Interviewer: The target is a DUF4258 domain-containing protein from Candidatus Kryptonia: MKLTTHALNRMSQRRISDELLNLALKYGFVVYNAGAKFIFVRKKDIPEDMPRAIAERVEGIVIVMNPIDGTILTVYKNKNALKEIKRKLKRYEGRTPRRKYKLSEVL

The starting minibinder is: MSKEQVRISLKATVNAIEFEYGEIGEEEVEGLLVEDFEKLGYPESEEFIEKMKELHREAKKKGKKGSKEEVDEIFARMRELVDEFMASQ

Predicted structure:
């Protein structure tokens, strides 16, 4: 697993540990948008037996990845990121929803 | 690495910039792009990088005014620049 210098700095600034990153990678929902791979942790993706304190910290983690080599470009936290990701996919395509091909398309 | 893979990698980097544009500076934009070219083994273009930094500055300005539509258009322009850059290669 490879991270950019930028991603490492953002994890430090946002207090996202390697443990939280690994949990997000394991449980996160995958979305492809405008050429990037996004991993977004939804509340429903979190196992019920995960300690609540950890679950609260992992919910809403967003990982932006290069879809070719899996390099993590940045990491941030935003529980509303999926809405914004979907909005930008629709705008980039110039269409209302329904081109399934872009929301989860692989190269 | 193929031209198509380079195009995809650069667009992924534009996506990363887009989601954080108000929190990062031009040096971070440049760093991401330079690291991209280095990883890809592709000749970096000072002209391309400077155009991207200029668009990032404009996005920050428009975002401060709350113009979400204009910010979206600036990032659409960044993606067009990727396509134009790759076409010139």
């Amino acid at each position: 697993m490879k991270l950019t210098t930028h991603a490492l700095n953002r994890m430090s600034q946002r207090r996202i540990s390697d443990e939280l990153l690994n949990l997000a990678l394991k449980y996160g929902f995958v979305v492809y948008n405008a050429g990037a791979k996004f991993i977004f942790v939804r509340k429903k993706d979190i196992p019920e037996d995960m300690p609540r304190a950890i679950a609260e910290r992992v919910e809403g983690i967003v990982i932006v990845m290069n879809p070719i080599d899996g390099t993590i470009l940045t990491v941030y936290k935003n529980k509303n990121a999926l809405k914004e990701i979907k909005r930008k996919l629709k705008r980039y395509e110039g269409r209302t929803p329904r081109r399934k091909y872009k929301l989860s398309e692989v190269l | 690495m193929s031209k198509e893979q380079v195009r995809i990698s650069l667009k992924a980097t534009v996506n990363a910039i887009e989601f954080e544009y108000g929190e990062i500076g031009e040096e971070e934009v440049e760093g991401l792009l330079v690291e991209d070219f280095e990883k890809l083994g592709y000749p970096e273009s000072e002209e391309f990088i400077e155009k991207m930094k200029e668009l990032h500055r404009e996005a920050k300005k428009k975002g401060k005014k709350g113009s979400k539509e204009e910010v979206d258009e600036i990032f659409a322009r960044m993606r067009e620049l990727v396509d134009e850059f790759m076409a010139s290669q």

Designer: All structures and outcomes here are computed predictions, not measurements.

Interviewer: In the binder, Glu18 salt-bridges the target's Lys88, Glu35 lies against its Thr4, and Glu73 has no steady contact. What happens to binding with E18A, E35L and E73D?

Designer: Predicted binding gets weaker, so the start remains the working design. Leu35 keeps the Thr4 contact and Asp73 pairs with the target's Arg91, but Ala18 loses its salt bridge, which may contribute.

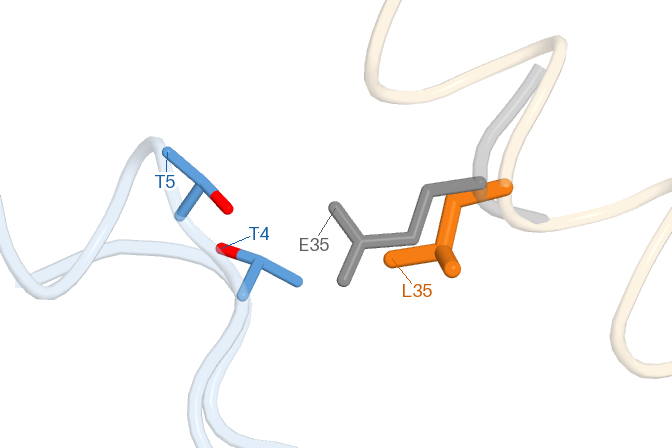
E35L beside Thr4 and Thr5, with the old side chain gray, the new one orange and target residues blue. In every panel, a dashed line is a polar contact in that particular model; some don't hold up in repeat predictions, and the text doesn't count them.

Interviewer: Ala12 sits against the target's Ala36, and Leu32 against Thr4 and His6. What's the likely effect of A12Y and L32Y?

Designer: Likely a large loss, with no reliable pose. Either tyrosine may be too bulky for its site.

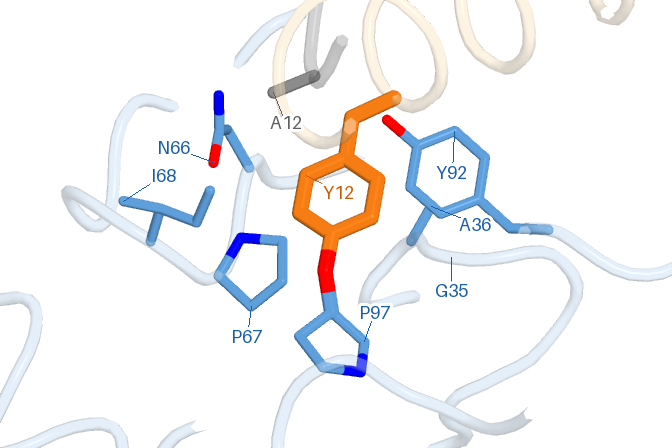
A12Y with the target's Ala36, Asn66 and Pro67.

Interviewer: Lys11 grazes the target's Ala34. Asp72 pairs with Arg87, Lys88 and Arg91 but lies near Glu84. How do K11D and D72R alter recognition?

Designer: Predicted recognition improves, and this becomes the working design. Asp11 pairs with the target's Arg98, and the binder's Glu28 with Arg10. Arg72 lies against the target's Arg91 and Arg95 despite their like charge, so the new pairs may be the likelier explanation.

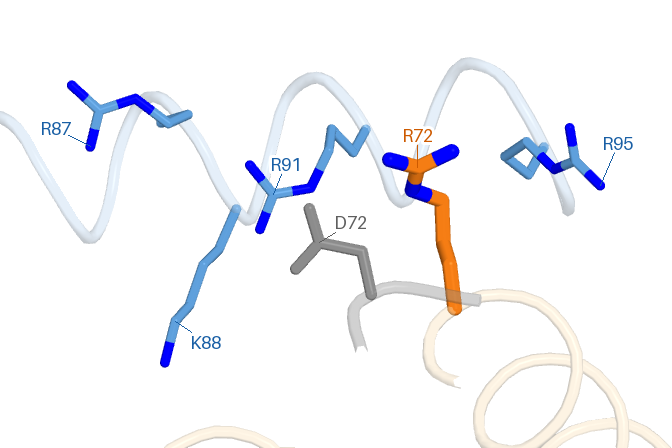
D72R with the target's Arg87, Lys88, Arg91 and Arg95.

Interviewer: Asn15 hydrogen-bonds to the target's Ala34 backbone and contacts Ala36 and Phe38, while Glu18 now only brushes Lys88. Is a variant with N15A and E18R better or worse?

Designer: Far worse in the prediction, with no dependable pose to show which replacement is responsible.

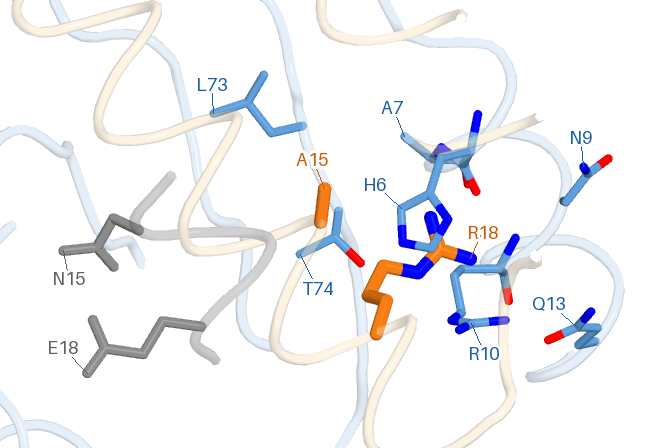
N15A and E18R overlaid on the earlier pose, with the target's His6, Arg10 and Leu73.

Interviewer: Take E18R, E23D and L40Y. Glu18 brushes the target's Lys88, Glu23 bonds to Arg10 through its backbone and pairs with Arg14, and Leu40 has no steady contact. Does binding drop?

Designer: No, it's predicted to climb, and all three carry forward. Arg18 and the binder's Phe75 now meet the target's Tyr92, which may outweigh the lost Arg14 pairing. Asp23 keeps the backbone bond, and Tyr40 makes no lasting contact.

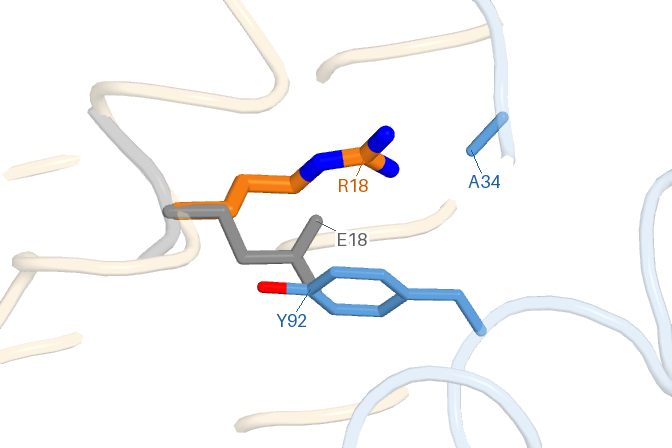
E18R with the target's Ala34 and Tyr92.

Interviewer: Gln5 and Ile8 both contact the target's Ile68 and Val106, Ile8 also meets Pro67 and Tyr101, and Ile24 rests on His6. Do Q5Y, I8L and I24H strengthen or weaken the complex?

Designer: They greatly weaken the modelled complex, leaving its pose uncertain. Reshaping three contacts at once may spoil the fit.

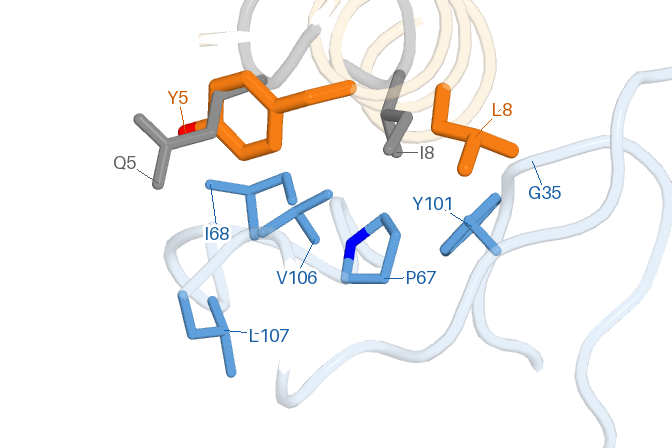
I8L and Q5Y overlaid on the earlier pose, with the target's Pro67, Ile68, Tyr101 and Val106.

Interviewer: Ser9 hydrogen-bonds to the target's Asn66, while Gly31 and Asp36 have no steady partners. What happens with S9A, G31Q and D36Q?

Designer: Predicted binding improves, making this the working design. The new side chains hardly reach the target, but the binder shifts. Its Arg18 pairs with Glu84, Phe19 meets that same glutamate, and Glu20 lies against Arg10, while Gln5 loses its contacts. The gain plausibly comes from this repositioning.

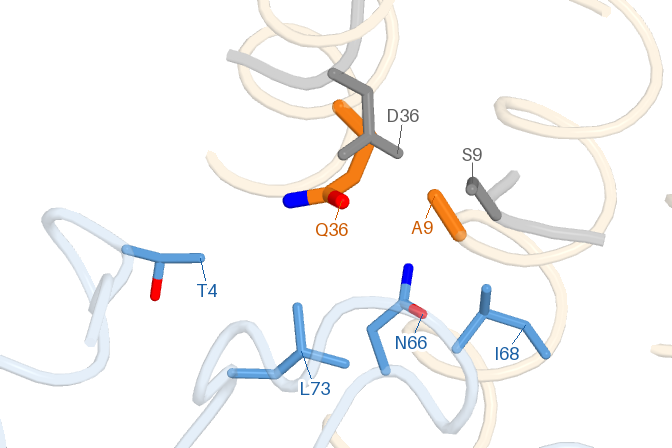
S9A and D36Q with the target's Thr4, Asn66 and Leu73.

Interviewer: Asp11 now grazes the target's Ala34 and Gly35. Arg72 pairs with Glu84 and contacts Arg87 and Leu89, and Arg79 bonds to the Ala34 backbone. What's the likely effect of D11T, R72L and R79E?

Designer: Likely a loss. Thr11 changes little and Leu72 keeps the packing, but Glu79 loses the backbone bond. Both salt bridges to the target's Glu84 disappear, including the one from Arg18, suggesting that positive charge helps there.

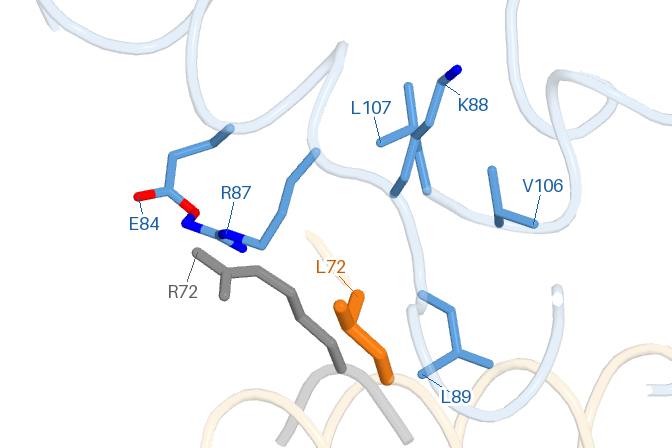
R72L with the target's Glu84, Arg87 and Leu89.

Interviewer: Ala12 touches the target's Ala36. Glu20 hydrogen-bonds to His6 and Thr74 and pairs with Arg10 and Arg14, while Tyr40 now bonds to Asn66 and Asp69. How do A12G, E20G and Y40F alter recognition?

Designer: Predicted recognition worsens sharply, with no trustworthy pose. The variant removes a carboxylate with four partners and a bonding hydroxyl, and two glycines may also loosen the first helix.

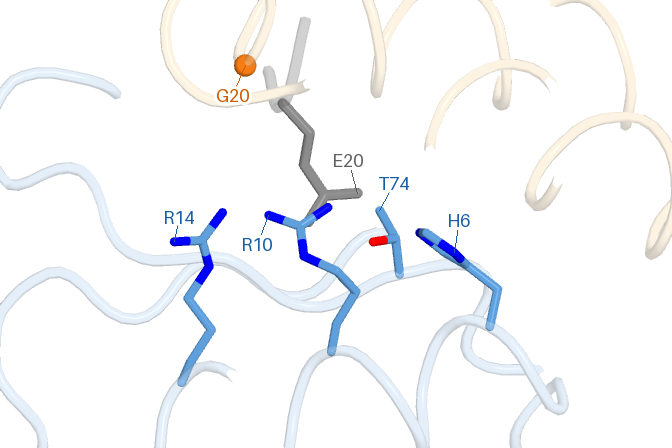
E20G with the target's His6, Arg10, Arg14 and Thr74.

Interviewer: Asn15 still contacts the target's Ala34, Ala36 and Phe38, and Ile24 its His6. Would N15A with I24M bind better or worse?

Designer: Neither; the prediction is about the same, so the working design stays. Met24 keeps the His6 contact, while Ala15 only skims its neighbours and both Glu84 salt bridges go. Evidently neither those bridges nor Asn15's hydrogen bond is indispensable. The earlier loss with N15A and E18R may reflect that combination or background.

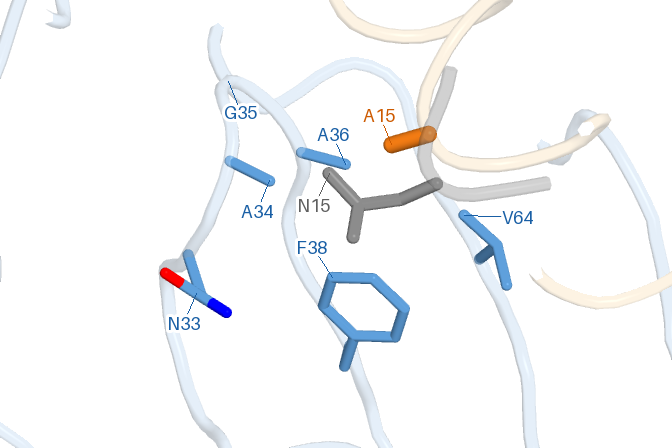
N15A with the target's Ala34, Ala36 and Phe38.

Interviewer: Ala12 meets the target's Ala36, Ala16 its Leu73, and Lys39 its Thr71, near Lys2. Judge A12M, A16V and K39F: does binding drop?

Designer: Yes, steeply in the prediction. Met12 reaches Pro67 and Leu73 as well, Val16 stays on Leu73, and Phe39 moves to Lys2. But the binder shifts, and its Asn15 leaves Ala36 and Phe38. Larger side chains may wedge the helix out of place.

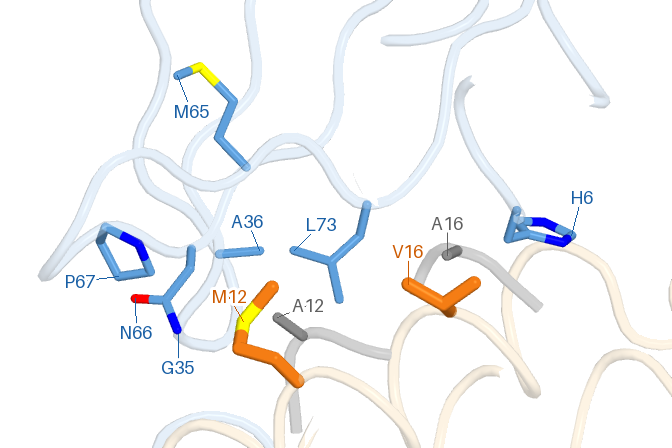
A12M and A16V with the target's Ala36, Pro67 and Leu73.

Interviewer: Glu28 pairs with the target's Arg10, and Glu35 contacts Thr4 and bonds to the Thr5 backbone. Do E28W and E35D strengthen or weaken the complex?

Designer: They're predicted to weaken it greatly, and no convincing pose emerges. Tryptophan cannot replace the salt bridge, and aspartate may be too short for the backbone bond.

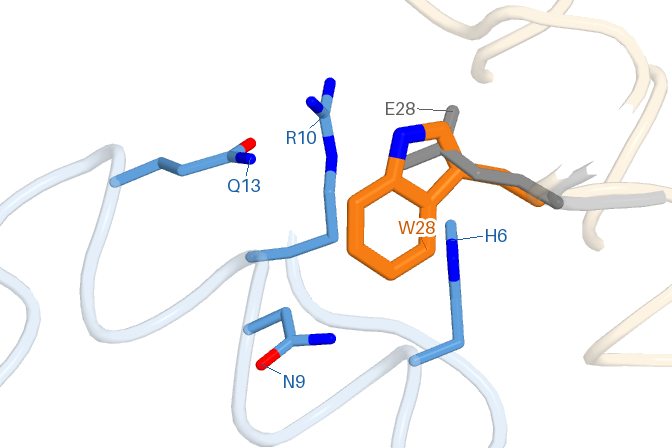
E28W with the target's His6, Arg10 and Gln13.

Interviewer: Ile8 contacts the target's Pro67 and Ile68, Asn15 sits by Ala34, Ala36 and Phe38, and Phe19 lies among Phe38, Tyr76, Glu84 and Ile85. What happens with I8Q, N15Y and F19R?

Designer: Predicted binding gets much weaker, and the pose moves. Gln8 keeps only Ile68, and Tyr15 only Phe38. Arg19 touches Tyr76 and pairs with Glu84 but loses Phe38 and Ile85. A charged group probably suits this largely hydrophobic patch poorly.

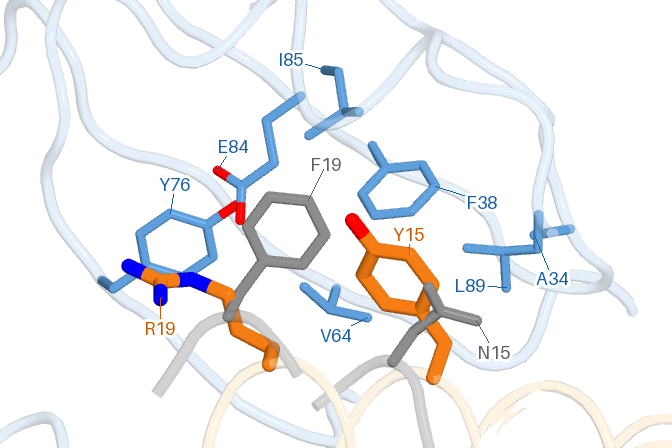
N15Y and F19R with the target's Phe38, Tyr76, Glu84 and Ile85.

Interviewer: Ile8 rests on the target's Pro67 and Ile68, Arg18 engages Glu84 and Leu89, and Ala76 touches Tyr92. What's the likely effect of I8L, R18Y and A76K?

Designer: Likely a large loss. Leu8 moves to Tyr101, Tyr18 trades its bonds to Glu84 for contact with Lys88, and Lys76 lands against the like-charged Arg95. Any of these could contribute.

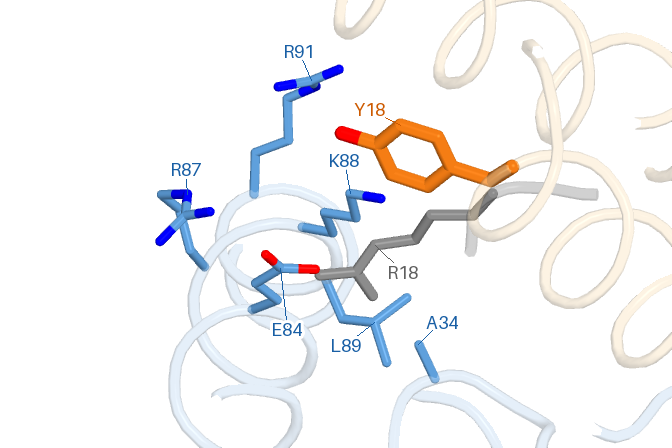
R18Y with the target's Glu84, Lys88 and Leu89.

Interviewer: Glu20 bonds to the target's His6, Thr74, Arg10 and Arg14, and Lys39 touches Thr71. How do E20Y and K39H alter recognition?

Designer: Predicted recognition is far worse, without a reliable pose. As with glycine at position 20, losing the acid is a plausible cause, though neither variant isolates it.

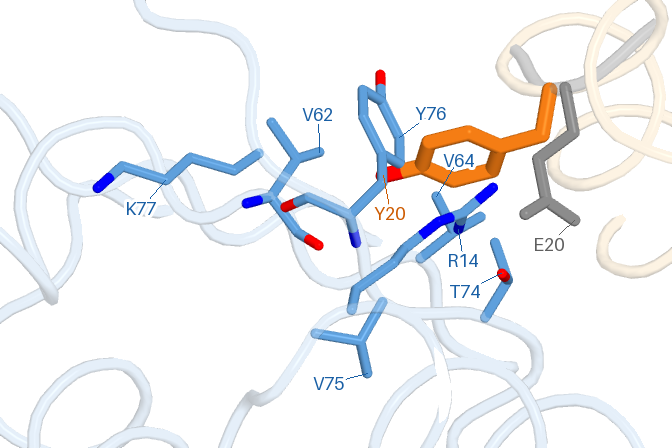
E20Y overlaid on the earlier pose, with the target's Arg14, Thr74 and Tyr76.

Interviewer: Ile24 leans on the target's His6, and Asp83 has no steady contact. Would I24V with D83E be better or worse?

Designer: Worse; predicted binding drops. Val24 only grazes His6 and Arg10, and Glu83 finds no steady partner. Since methionine was tolerated, position 24 probably needs more reach than valine offers.

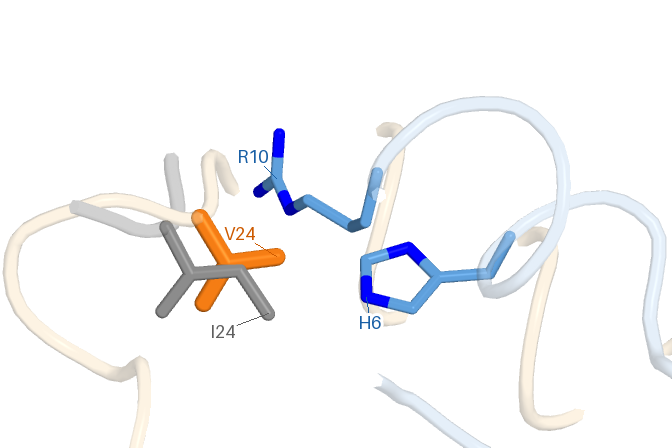
I24V with the target's His6 and Arg10.

Interviewer: Asn15 bonds to the target's Ala34 backbone, Leu32 contacts Thr4 and His6, and Gln36 brushes Thr4 and Leu73. Does binding drop with N15L, L32V and Q36M?

Designer: Yes, the predicted drop is large. Leu15 packs against Ala34, Ala36 and Phe38 without the hydrogen bond, Val32 loses Thr4, and Met36 makes no steady contact. The binder shifts, and its Arg18 and Phe19 lose interactions with Glu84. Because alanine was tolerated at 15, altered packing seems a likelier cause than the missing bond.

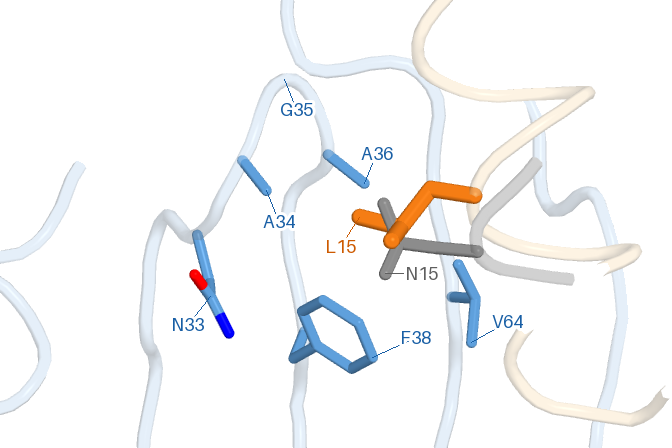
N15L with the target's Ala34, Ala36 and Phe38.

Interviewer: Arg18 engages the target's Glu84 and Leu89, Asp23's backbone bonds to Arg10, and Glu73 skims Tyr92. Do R18I, D23G and E73Q strengthen or weaken the complex?

Designer: They weaken it greatly in the prediction. Gly23 keeps the backbone bond, but Ile18 merely brushes Lys88 and Gln73 has no steady partner. The pose shifts, taking the binder's Phe19 off Tyr76 and Glu84. Losing arginine's reach, or loosening the loop with glycine, could explain it.

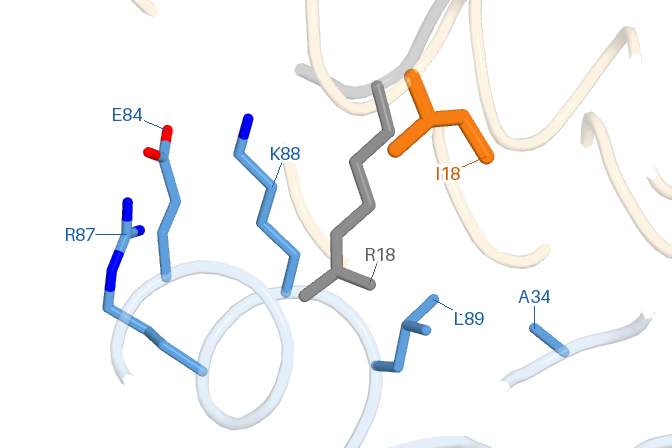
R18I with the target's Glu84, Lys88 and Leu89.

Interviewer: Which design is best overall?

Designer: The one carrying S9A, K11D, E18R, E23D, G31Q, D36Q, L40Y and D72R. It has a confidently modelled interface and is predicted to bind far better than the start: MSKEQVRIALDATVNAIRFEYGDIGEEEVEQLLVEQFEKYGYPESEEFIEKMKELHREAKKKGKKGSKEEVREIFARMRELVDEFMASQ

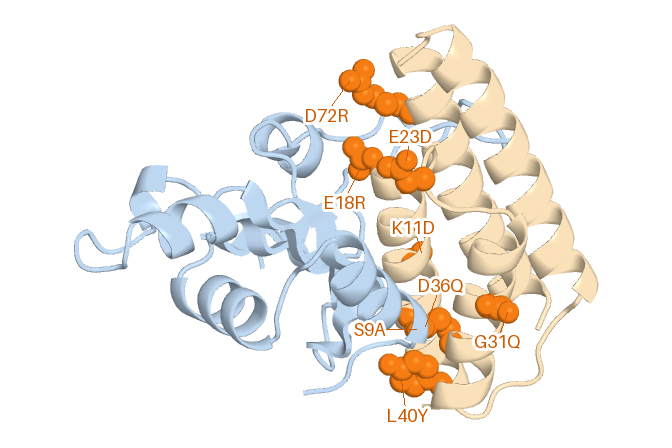
The final complex, with the target pale blue, the binder pale orange and changed side chains as orange spheres.

Interviewer: What does this target want from a binder?

Designer: Replacements came in groups, so individual preferences are inferred. Along the binder's first helix, the predictions favor Ile8 against the target's Pro67 and Ile68, small alanines at 12 and 16 against Ala36 and Leu73, and asparagine or alanine at 15. They favor aromatic Phe19 among Phe38, Tyr76 and Ile85, acidic Glu20 facing Arg10 and Arg14, and arginines at 18 and 72 near Glu84.

In the loop and second helix, they favor isoleucine or methionine at 24 and leucine at 32 against the target's His6, Glu28 for Arg10, Glu35 for the Thr5 backbone, and Tyr40 for Asn66 and Asp69.

They disfavor bulk at 12, 15 and 16, a charged residue at 19, removal of the acids at 20 and 28, and shorter side chains at 24, 32 and 35.